# An antibody Fv against Streptomyces ZapA

An arginine that closes a row of three along one helix is the landmark of this site on Streptomyces cell division protein ZapA. The binder is an antibody Fv, numbered sequentially along each chain. All structures and changes in binding come from computation, and no measurement has confirmed them.

Target sequence: MTEQPKPQTDTGTDPRPIDVAQVDEDSDWALQIRFNVPDRPEIDDRLLRLTGALNLLVREGLAENNPEARALYRAAYVLLGHQGVERTDAQAYEHVRALARVARTFAALYRRR

Starting Fv: VH: DVQLKQSGPGLVQPSQSLSITCTVSGFSLTRYQVHWVRQSPGKGLEWLGVIDTNGNTAYNAAFISRLTISKDNSKSQVFFKMNSLQANDTGIYYCGRSYLDSPMDYWGQGTSVTVSS VL: DIQMTQTTSSLSASLGDRVTISCRASQDVQYVLNWYQQKPDGTVKLLIYYADLLESGVPSRFSGSGSGTDYSLTISNLEQEDIATYFCQQNKNYPWTFGGGTKLEIK

Co-folded model of the target and the binder:
Amino acid sequence: MTEQPKPQTDTGTDPRPIDVAQVDEDSDWALQIRFNVPDRPEIDDRLLRLTGALNLLVREGLAENNPEARALYRAAYVLLGHQGVERTDAQAYEHVRALARVARTFAALYRRR
Amino acid sequence: DVQLKQSGPGLVQPSQSLSITCTVSGFSLTRYQVHWVRQSPGKGLEWLGVIDTNGNTAYNAAFISRLTISKDNSKSQVFFKMNSLQANDTGIYYCGRSYLDSPMDYWGQGTSVTVSS
Amino acid sequence: DIQMTQTTSSLSASLGDRVTISCRASQDVQYVLNWYQQKPDGTVKLLIYYADLLESGVPSRFSGSGSGTDYSLTISNLEQEDIATYFCQQNKNYPWTFGGGTKLEIK
């Protein structure tokens, strides 16, 4: 870590700062204009990272100062609740794109803190 | 300051081509997509197409046979060309920026296009 | 294609009023729905994105709500500058599609 993350009060169990640059990169990949479904291993790698990042971003309470942000939290909880669902390649691609939209929105709020 | 400034002819003869240039400032075409939307009395707002950061395009199926969107990143310009205009193509044509599939947060001023009969 | 419907094409209200503009999608848009303001001079401005997030610089008297196929824009404490046409739009799927607009006049 070279750019100083916001200090945490519990450094013994302090998770690393949320990697919003990685969220942006995975979201950029997911939301590109494409004509074909990408290779499934790539989808799965991006999905794993975005899911992990979204779990952390949701717990930060980033939109609590905006009482109208209920849609973003509802969308996040629905997407996170679909863990373990078996998917076709096309369904997995749609899922990673939906997850990317939500995660980048949370990441933008996190960056403004 | 973010701005999209549109140019191009306002009066077009039937069967002719429409060309509009969207010149952007305050942001880079390597980081933002540009979408095109038109507004007409008969069909309201219609999405026409998009050019992304890499130059890839997607078009509304109703226009794909006669619409080309291109850009020049170094000149900060996006080019809209639509062929074979008819009377029902009369309307106001807008460009707008989008960060990856996001809604259009800034719109051009619009180009009013009249296709005379 | 996802069709967007605003059944109210025009609306008249008084300064200080609270108005609600409705928008219905032909299928679930999963909150991927936005609201735009078009002023009489043709300028267009994003107000609300992702169903209920307020765009930067937009007054807090604007708010969005809804889920699934049914969404709303609420404008509280109407001001003279709110004379405009309001459009909903989905960006879940290409082609992006817009509602027919609701023209707001202040009497």
């Amino acid at each position: 870590m070279t750019e100083q993350p916001k200090p945490q009060t519990d450094t013994g169990t302090d998770p690393r700062p949320i990697d919003v640059a990685q969220v942006d990169e995975d979201s950029d990949w997911a939301l590109q204009i494409r004509f074909n479904v990408p290779d499934r291993p790539e989808i799965d790698d991006r999905l794993l990272r975005l899911t992990g990042a979204l779990n952390l971003l949701v717990r930060e309470g980033l939109a609590e100062n905006n009482p109208e942000a209920r849609a973003l939290y509802r969308a996040a909880y629905v997407l996170l609740g679909h863990q373990g669902v078996e998917r076709t390649d096309a369904q997995a691609y749609e899922h990673v794109r939906a997850l990317a939209r939500v995660a980048r929105t949370f990441a933008a709020l996190y960056r403004r803190r | 300051d973010v701005q999209l400034k549109q140019s191009g002819p306002g009066l077009v003869q039937p069967s002719q081509s429409l060309s509009i240039t969207c010149t952007v400032s305050g942001f880079s075409l390597t980081r933002y997509q540009v979408h095109w939307v038109r507004q007409s009395p008969g069909k309201g707002l219609e999405w026409l197409g998009v050019i992304d950061t890499n130059g890839n395009t997607a078009y509304n199926a109703a226009f794909i046979s006669r619409l080309t969107i291109s850009k020049d990143n170094s000149k900060s310009q996006v080019f809209f060309k639509m062929n074979s205009l008819q009377a029902n193509d009369t309307g106001i044509y807008y460009c707008g920026r989008s960060y990856l599939d996001s809604p259009m947060d800034y719109w051009g001023q619009g180009t009013s296009v009249t296709v005379s009969s | 294609d996802i069709q967007m419907t605003q059944t109210t094409s025009s609306l008249s209200a008084s300064l200080g009023d609270r108005v609600t503009i409705s928008c219905r999608a032909s299928q679930d848009v999963q909150y991927v729905l936005n609201w735009y303001q078009q002023k009489p001079d043709g300028t267009v401005k994003l107000l609300i994105y992702y169903a209920d997030l307020l765009e930067s610089g937009v007054p807090s008297r604007f708010s969005g709500s809804g889920s699934g196929t049914d969404y709303s824009l609420t404008i509280s404490n109407l001001e003279q500058e709110d004379i405009a046409t309001y459009f909903c739009q989905q960006n879940k799927n290409y082609p992006w599609t817009f509602g027919g607009g609701t023209k707001l006049e202040i009497k």

Heavy-chain CDR-H3 initially meets that arginine, target Arg104, along with Arg97 and Arg101, while CDR-H2 rests against target Ile33. The light chain covers the target surface from Ala69 to Ala75. Each step is made on the current lead and compared with it.

## The light-chain loops

Step 1, light-chain K92W, leaves predicted binding about the same. The CDR-L3 tryptophan keeps the backbone hydrogen bond to target Arg101 and adds packing there, and heavy-chain Tyr99 gains a hydrogen bond to target Asp24. However, light-chain Val32 loses its packing on Arg101 and heavy-chain Ser102 its bond to Arg104, so gains and losses may cancel. The starting design remains the current lead.

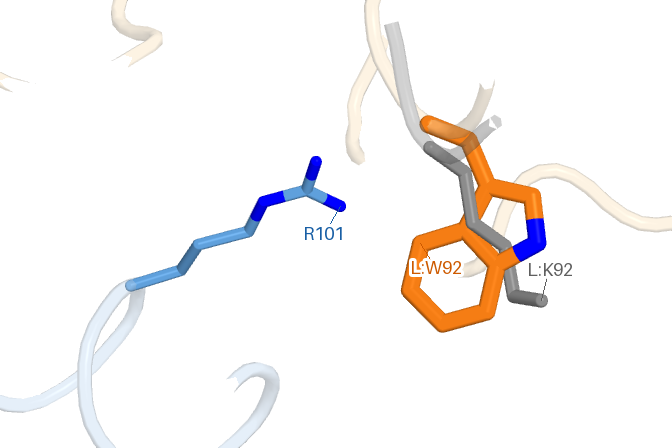
Light-chain K92W beside target Arg101, with the old side chain gray, the new one orange and target residues blue. Dashes in these pictures mark polar contacts in a single prediction; the text counts only contacts that most of the models share.

In step 2, light-chain Y50F/D52F is predicted to weaken binding greatly. In CDR-L2 of the current lead, Tyr50 lies against target Ala71, Leu72 and Ala75, while Asp52 touches Ala71 and hydrogen-bonds to its backbone. Phenylalanine cannot make that bond, but the variant has no reliable pose to confirm the cause.

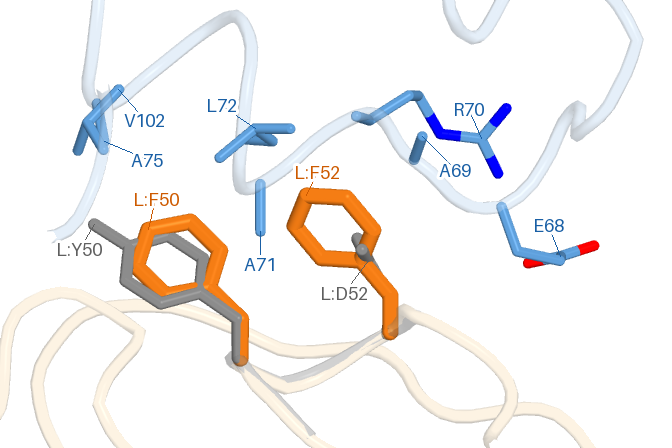
Light-chain Y50F/D52F overlaid on the earlier pose, near target Ala71, Leu72 and Ala75.

Step 3, light-chain Y31M/D52T, is far inferior by the score. It removes the CDR-L1 ring that covers target Ala71, Arg74 and Ala75 together with the Asp52 carboxylate. The complex cannot be modelled with confidence, and either loss could be responsible.

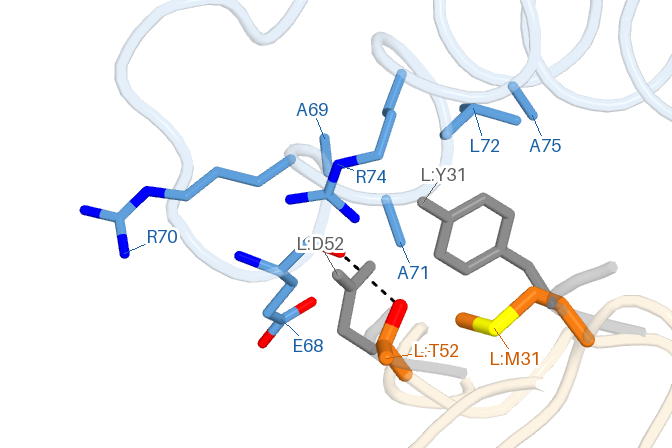
Light-chain Y31M/D52T near target Ala71, Arg74 and Ala75.

With light-chain D52A alone, in step 4, predicted binding is much weaker and the pose is uncertain. An alanine side chain cannot hydrogen-bond to the target Ala71 backbone, which suggests that this bond helps seat CDR-L2.

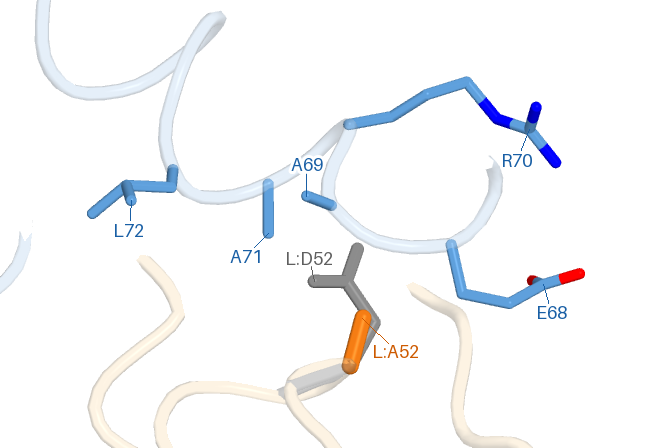
Light-chain D52A overlaid on the earlier pose, beside target Glu68 to Leu72.

Step 5, light-chain D52S, is predicted to impair binding severely, again without a dependable pose. Serine can hydrogen-bond but is shorter and uncharged, so the bond to target Ala71 probably needs more than polarity alone.

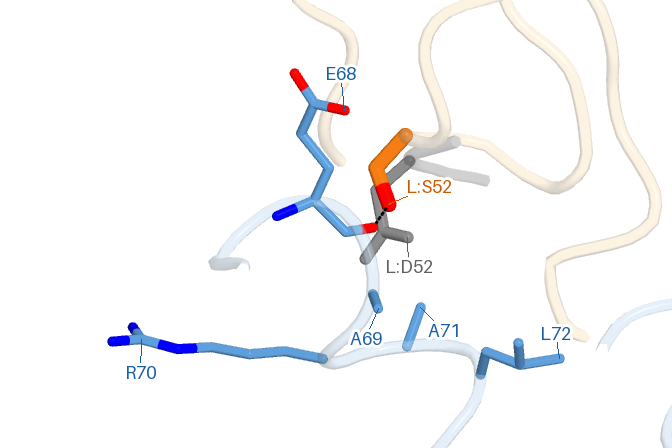
Light-chain D52S beside target Glu68 to Leu72.

For light-chain Y50F/N91F, step 6, predicted binding is far weaker. Tyr50 loses its hydroxyl, and a bulky ring replaces CDR-L3 Asn91, which only grazes target Arg101. With no trustworthy pose, the two effects cannot be separated. None of the mutations so far is carried forward.

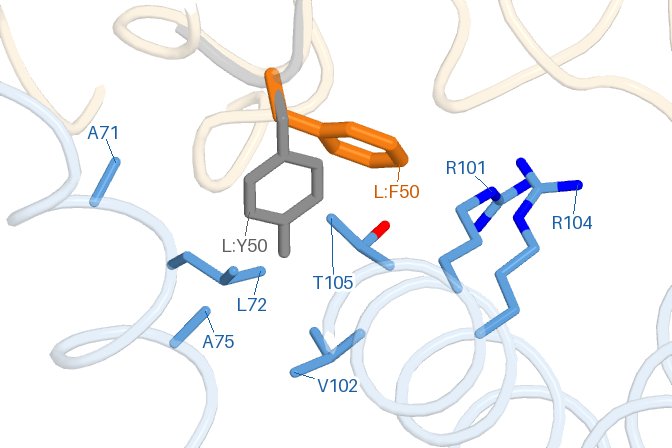
Light-chain Y50F overlaid on the earlier pose, among target Ala71, Leu72, Ala75 and Arg101.

## CDR-H3 and the arginine helix

Step 7 joins heavy-chain S102D with light-chain N91Y and is predicted to strengthen binding. The serine's hydrogen bond to target Arg104 becomes a salt bridge. Light-chain Tyr91, like the asparagine before it, only brushes target Arg101, and light-chain Lys92 loses its backbone bond to that residue. Charge pairing is the likelier source of the gain, although neither mutation is tested alone. Both enter the current lead.

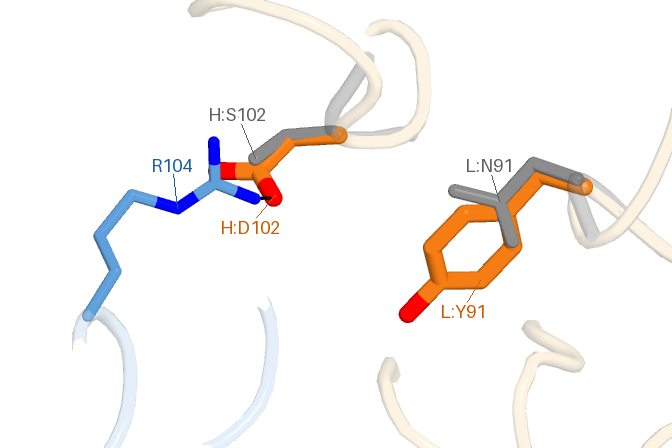
Heavy-chain S102D and light-chain N91Y, with target Arg104.

In step 8, heavy-chain D102Y is predicted to weaken binding sharply. Tyrosine removes the charge that pairs with target Arg104 and leaves no convincing pose. Because neutral serine is tolerated here, the ring's bulk probably contributes as well. Asp102 stays.

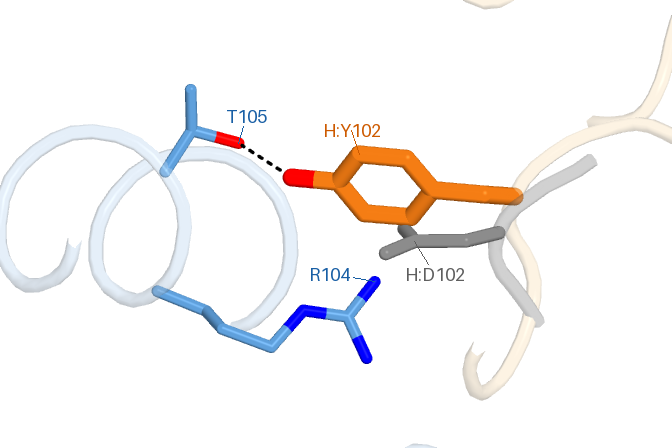
Heavy-chain D102Y beside target Arg104 and Thr105.

## The helical patch and its surroundings

Step 9, light-chain Y50F/D52N, is inferior by the score and is not kept. Phe50 still covers target Ala71, Leu72 and Ala75 but exchanges Arg101 for Val102. Asn52 moves its packing and backbone hydrogen bond from target Ala71 to Glu68. An aspartate-like shape may be enough to preserve a pose without reproducing the original contact, though the missing tyrosine hydroxyl could also matter.

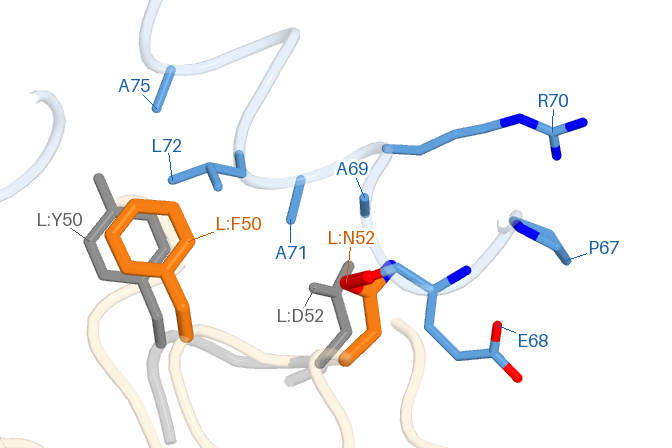
Light-chain Y50F/D52N near target Glu68, Ala71, Leu72 and Ala75.

Heavy-chain N54K with light-chain Y49F, step 10, is predicted to impair binding, and both are discarded. In CDR-H2, Asn54 skims target Gln32, whereas lysine finds no stable partner. Framework Tyr49 lightly touches target Thr105 and Arg112, and phenylalanine retains only Thr105. Such faint contacts do not clearly explain the result.

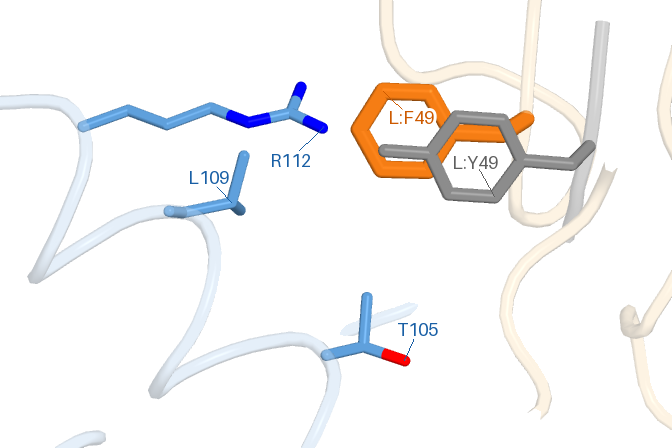
Light-chain Y49F near target Thr105, Leu109 and Arg112.

In step 11, light-chain Y31R makes predicted binding much weaker, and the pose becomes unreliable. A flexible, positive side chain replaces the ring lying over target Ala71, Arg74 and Ala75. Lost packing and repulsion from Arg74 are plausible causes, and Tyr31 is retained.

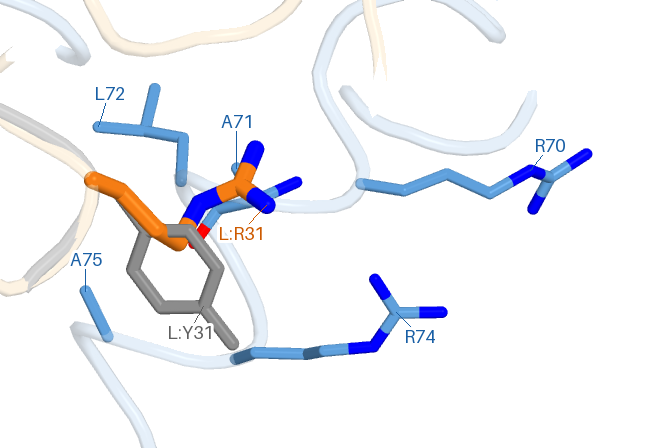
Light-chain Y31R overlaid on the earlier pose, near target Ala71, Arg74 and Ala75.

Step 12 combines heavy-chain L100V with light-chain Y50R and is far inferior by the score. Valine shortens a CDR-H3 side chain that nestles against target Asp28, Leu31 and Arg104. Arginine puts positive charge where Tyr50 meets a nonpolar target patch and Arg101. Either could be harmful, but no credible pose emerges, and the current lead is unchanged.

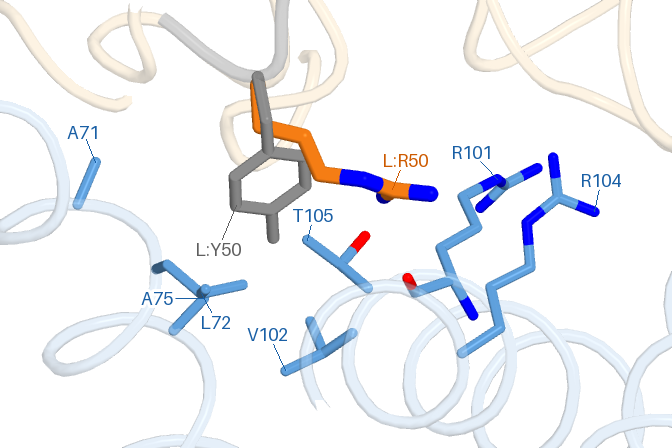
Light-chain Y50R among target Ala71, Leu72, Ala75 and Arg101.

## The heavy-chain loops

Step 13, heavy-chain Q33F, is predicted to improve binding. The CDR-H1 glutamine has no lasting target contact, whereas phenylalanine rests against target Gln32, and heavy-chain Thr53 gains a hydrogen bond to the same residue. The ring appears to fill unused space and may steady this target loop. Phe33 joins the current lead.

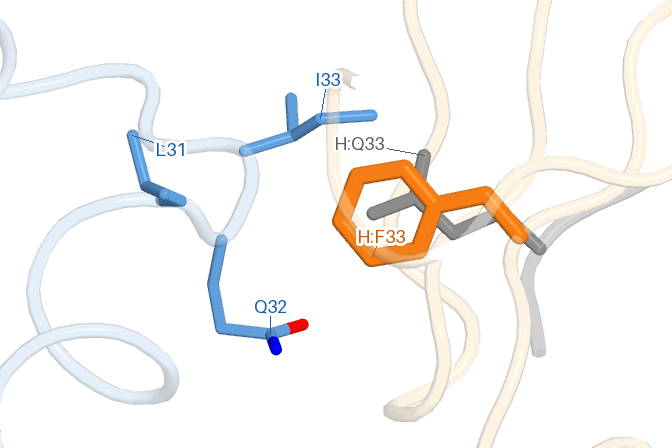
Heavy-chain Q33F beside target Leu31, Gln32 and Ile33.

With heavy-chain Y32D/R97Y, step 14, predicted binding is weaker. Neither position, in CDR-H1 or CDR-H3, holds a steady target contact before or after, so the effect is probably indirect. Heavy-chain Arg31 gains a salt bridge to target Asp28, but Phe33 shifts from target Gln32 to Ile33. Heavy-chain Thr53 and Asp52 also lose their hydrogen bonds to Gln32 and the Ile33 backbone, respectively. The pair is dropped.

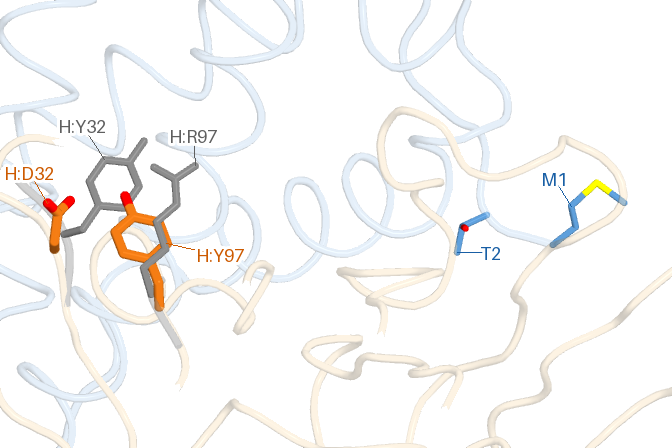
Heavy-chain Y32D/R97Y, with target Met1 and Thr2.

Step 15, heavy-chain Y99E with light-chain Y91N, is superior by the score, and both are kept. In CDR-H3, Glu99 forms a salt bridge with target Arg104 where tyrosine only packed. The restored light-chain Asn91 remains marginal at target Arg101, and light-chain Tyr50 gains contact with target Val102. Heavy-chain Asp101 gives up target Leu31 and its salt bridge to Arg104, and heavy-chain Asn56 loses a hydrogen bond to the target Ile33 backbone. Glutamate plausibly drives the gain, but it is not tested separately.

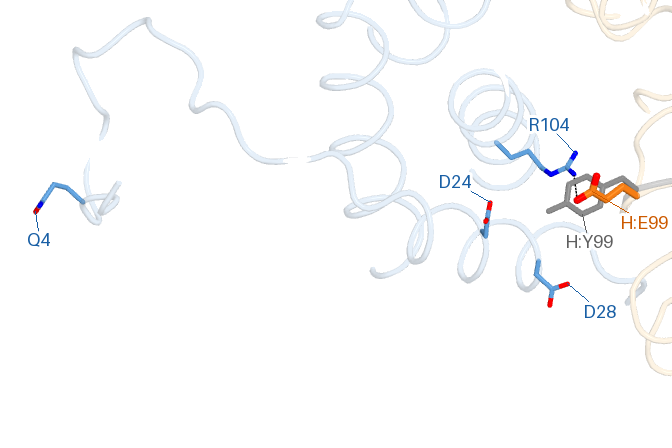
Heavy-chain Y99E with target Asp24, Asp28 and Arg104.

## The assembled interface

The best design carries heavy-chain Q33F/Y99E/S102D with the original light chain. Its predicted binding is far stronger than that of the starting Fv, and its interface is modelled with confidence.

Final Fv: VH: DVQLKQSGPGLVQPSQSLSITCTVSGFSLTRYFVHWVRQSPGKGLEWLGVIDTNGNTAYNAAFISRLTISKDNSKSQVFFKMNSLQANDTGIYYCGRSELDDPMDYWGQGTSVTVSS VL: DIQMTQTTSSLSASLGDRVTISCRASQDVQYVLNWYQQKPDGTVKLLIYYADLLESGVPSRFSGSGSGTDYSLTISNLEQEDIATYFCQQNKNYPWTFGGGTKLEIK

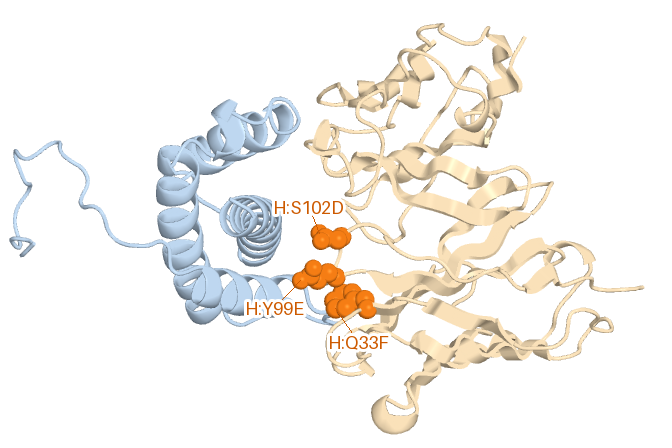
The final complex, with the target pale blue, the binder pale orange and side chains that differ from the start as orange spheres.

The predictions favor an acidic CDR-H3 facing the target's arginine helix. Heavy-chain Glu99 and Asp102 pair with target Arg104, Asp101 pairs with target Arg97 and Arg101, and Leu100 supplies nonpolar packing among them. At the target's Gln32–Ile33 loop, they favor an aromatic ring at heavy-chain position 33, supported by CDR-H2 packing and hydrogen bonds from heavy-chain Asp52 and Thr53.

Over target Ala71 to Ala75, the favored arrangement keeps light-chain Tyr31 and Tyr50, with light-chain Asp52 bonded to the Ala71 backbone. The evidence for Tyr50 is less direct, because it is never mutated alone. The predictions argue against replacing light-chain Asp52, placing arginine over this patch, putting a bulky ring at heavy-chain position 102, or assuming that residues without target contacts are free to change.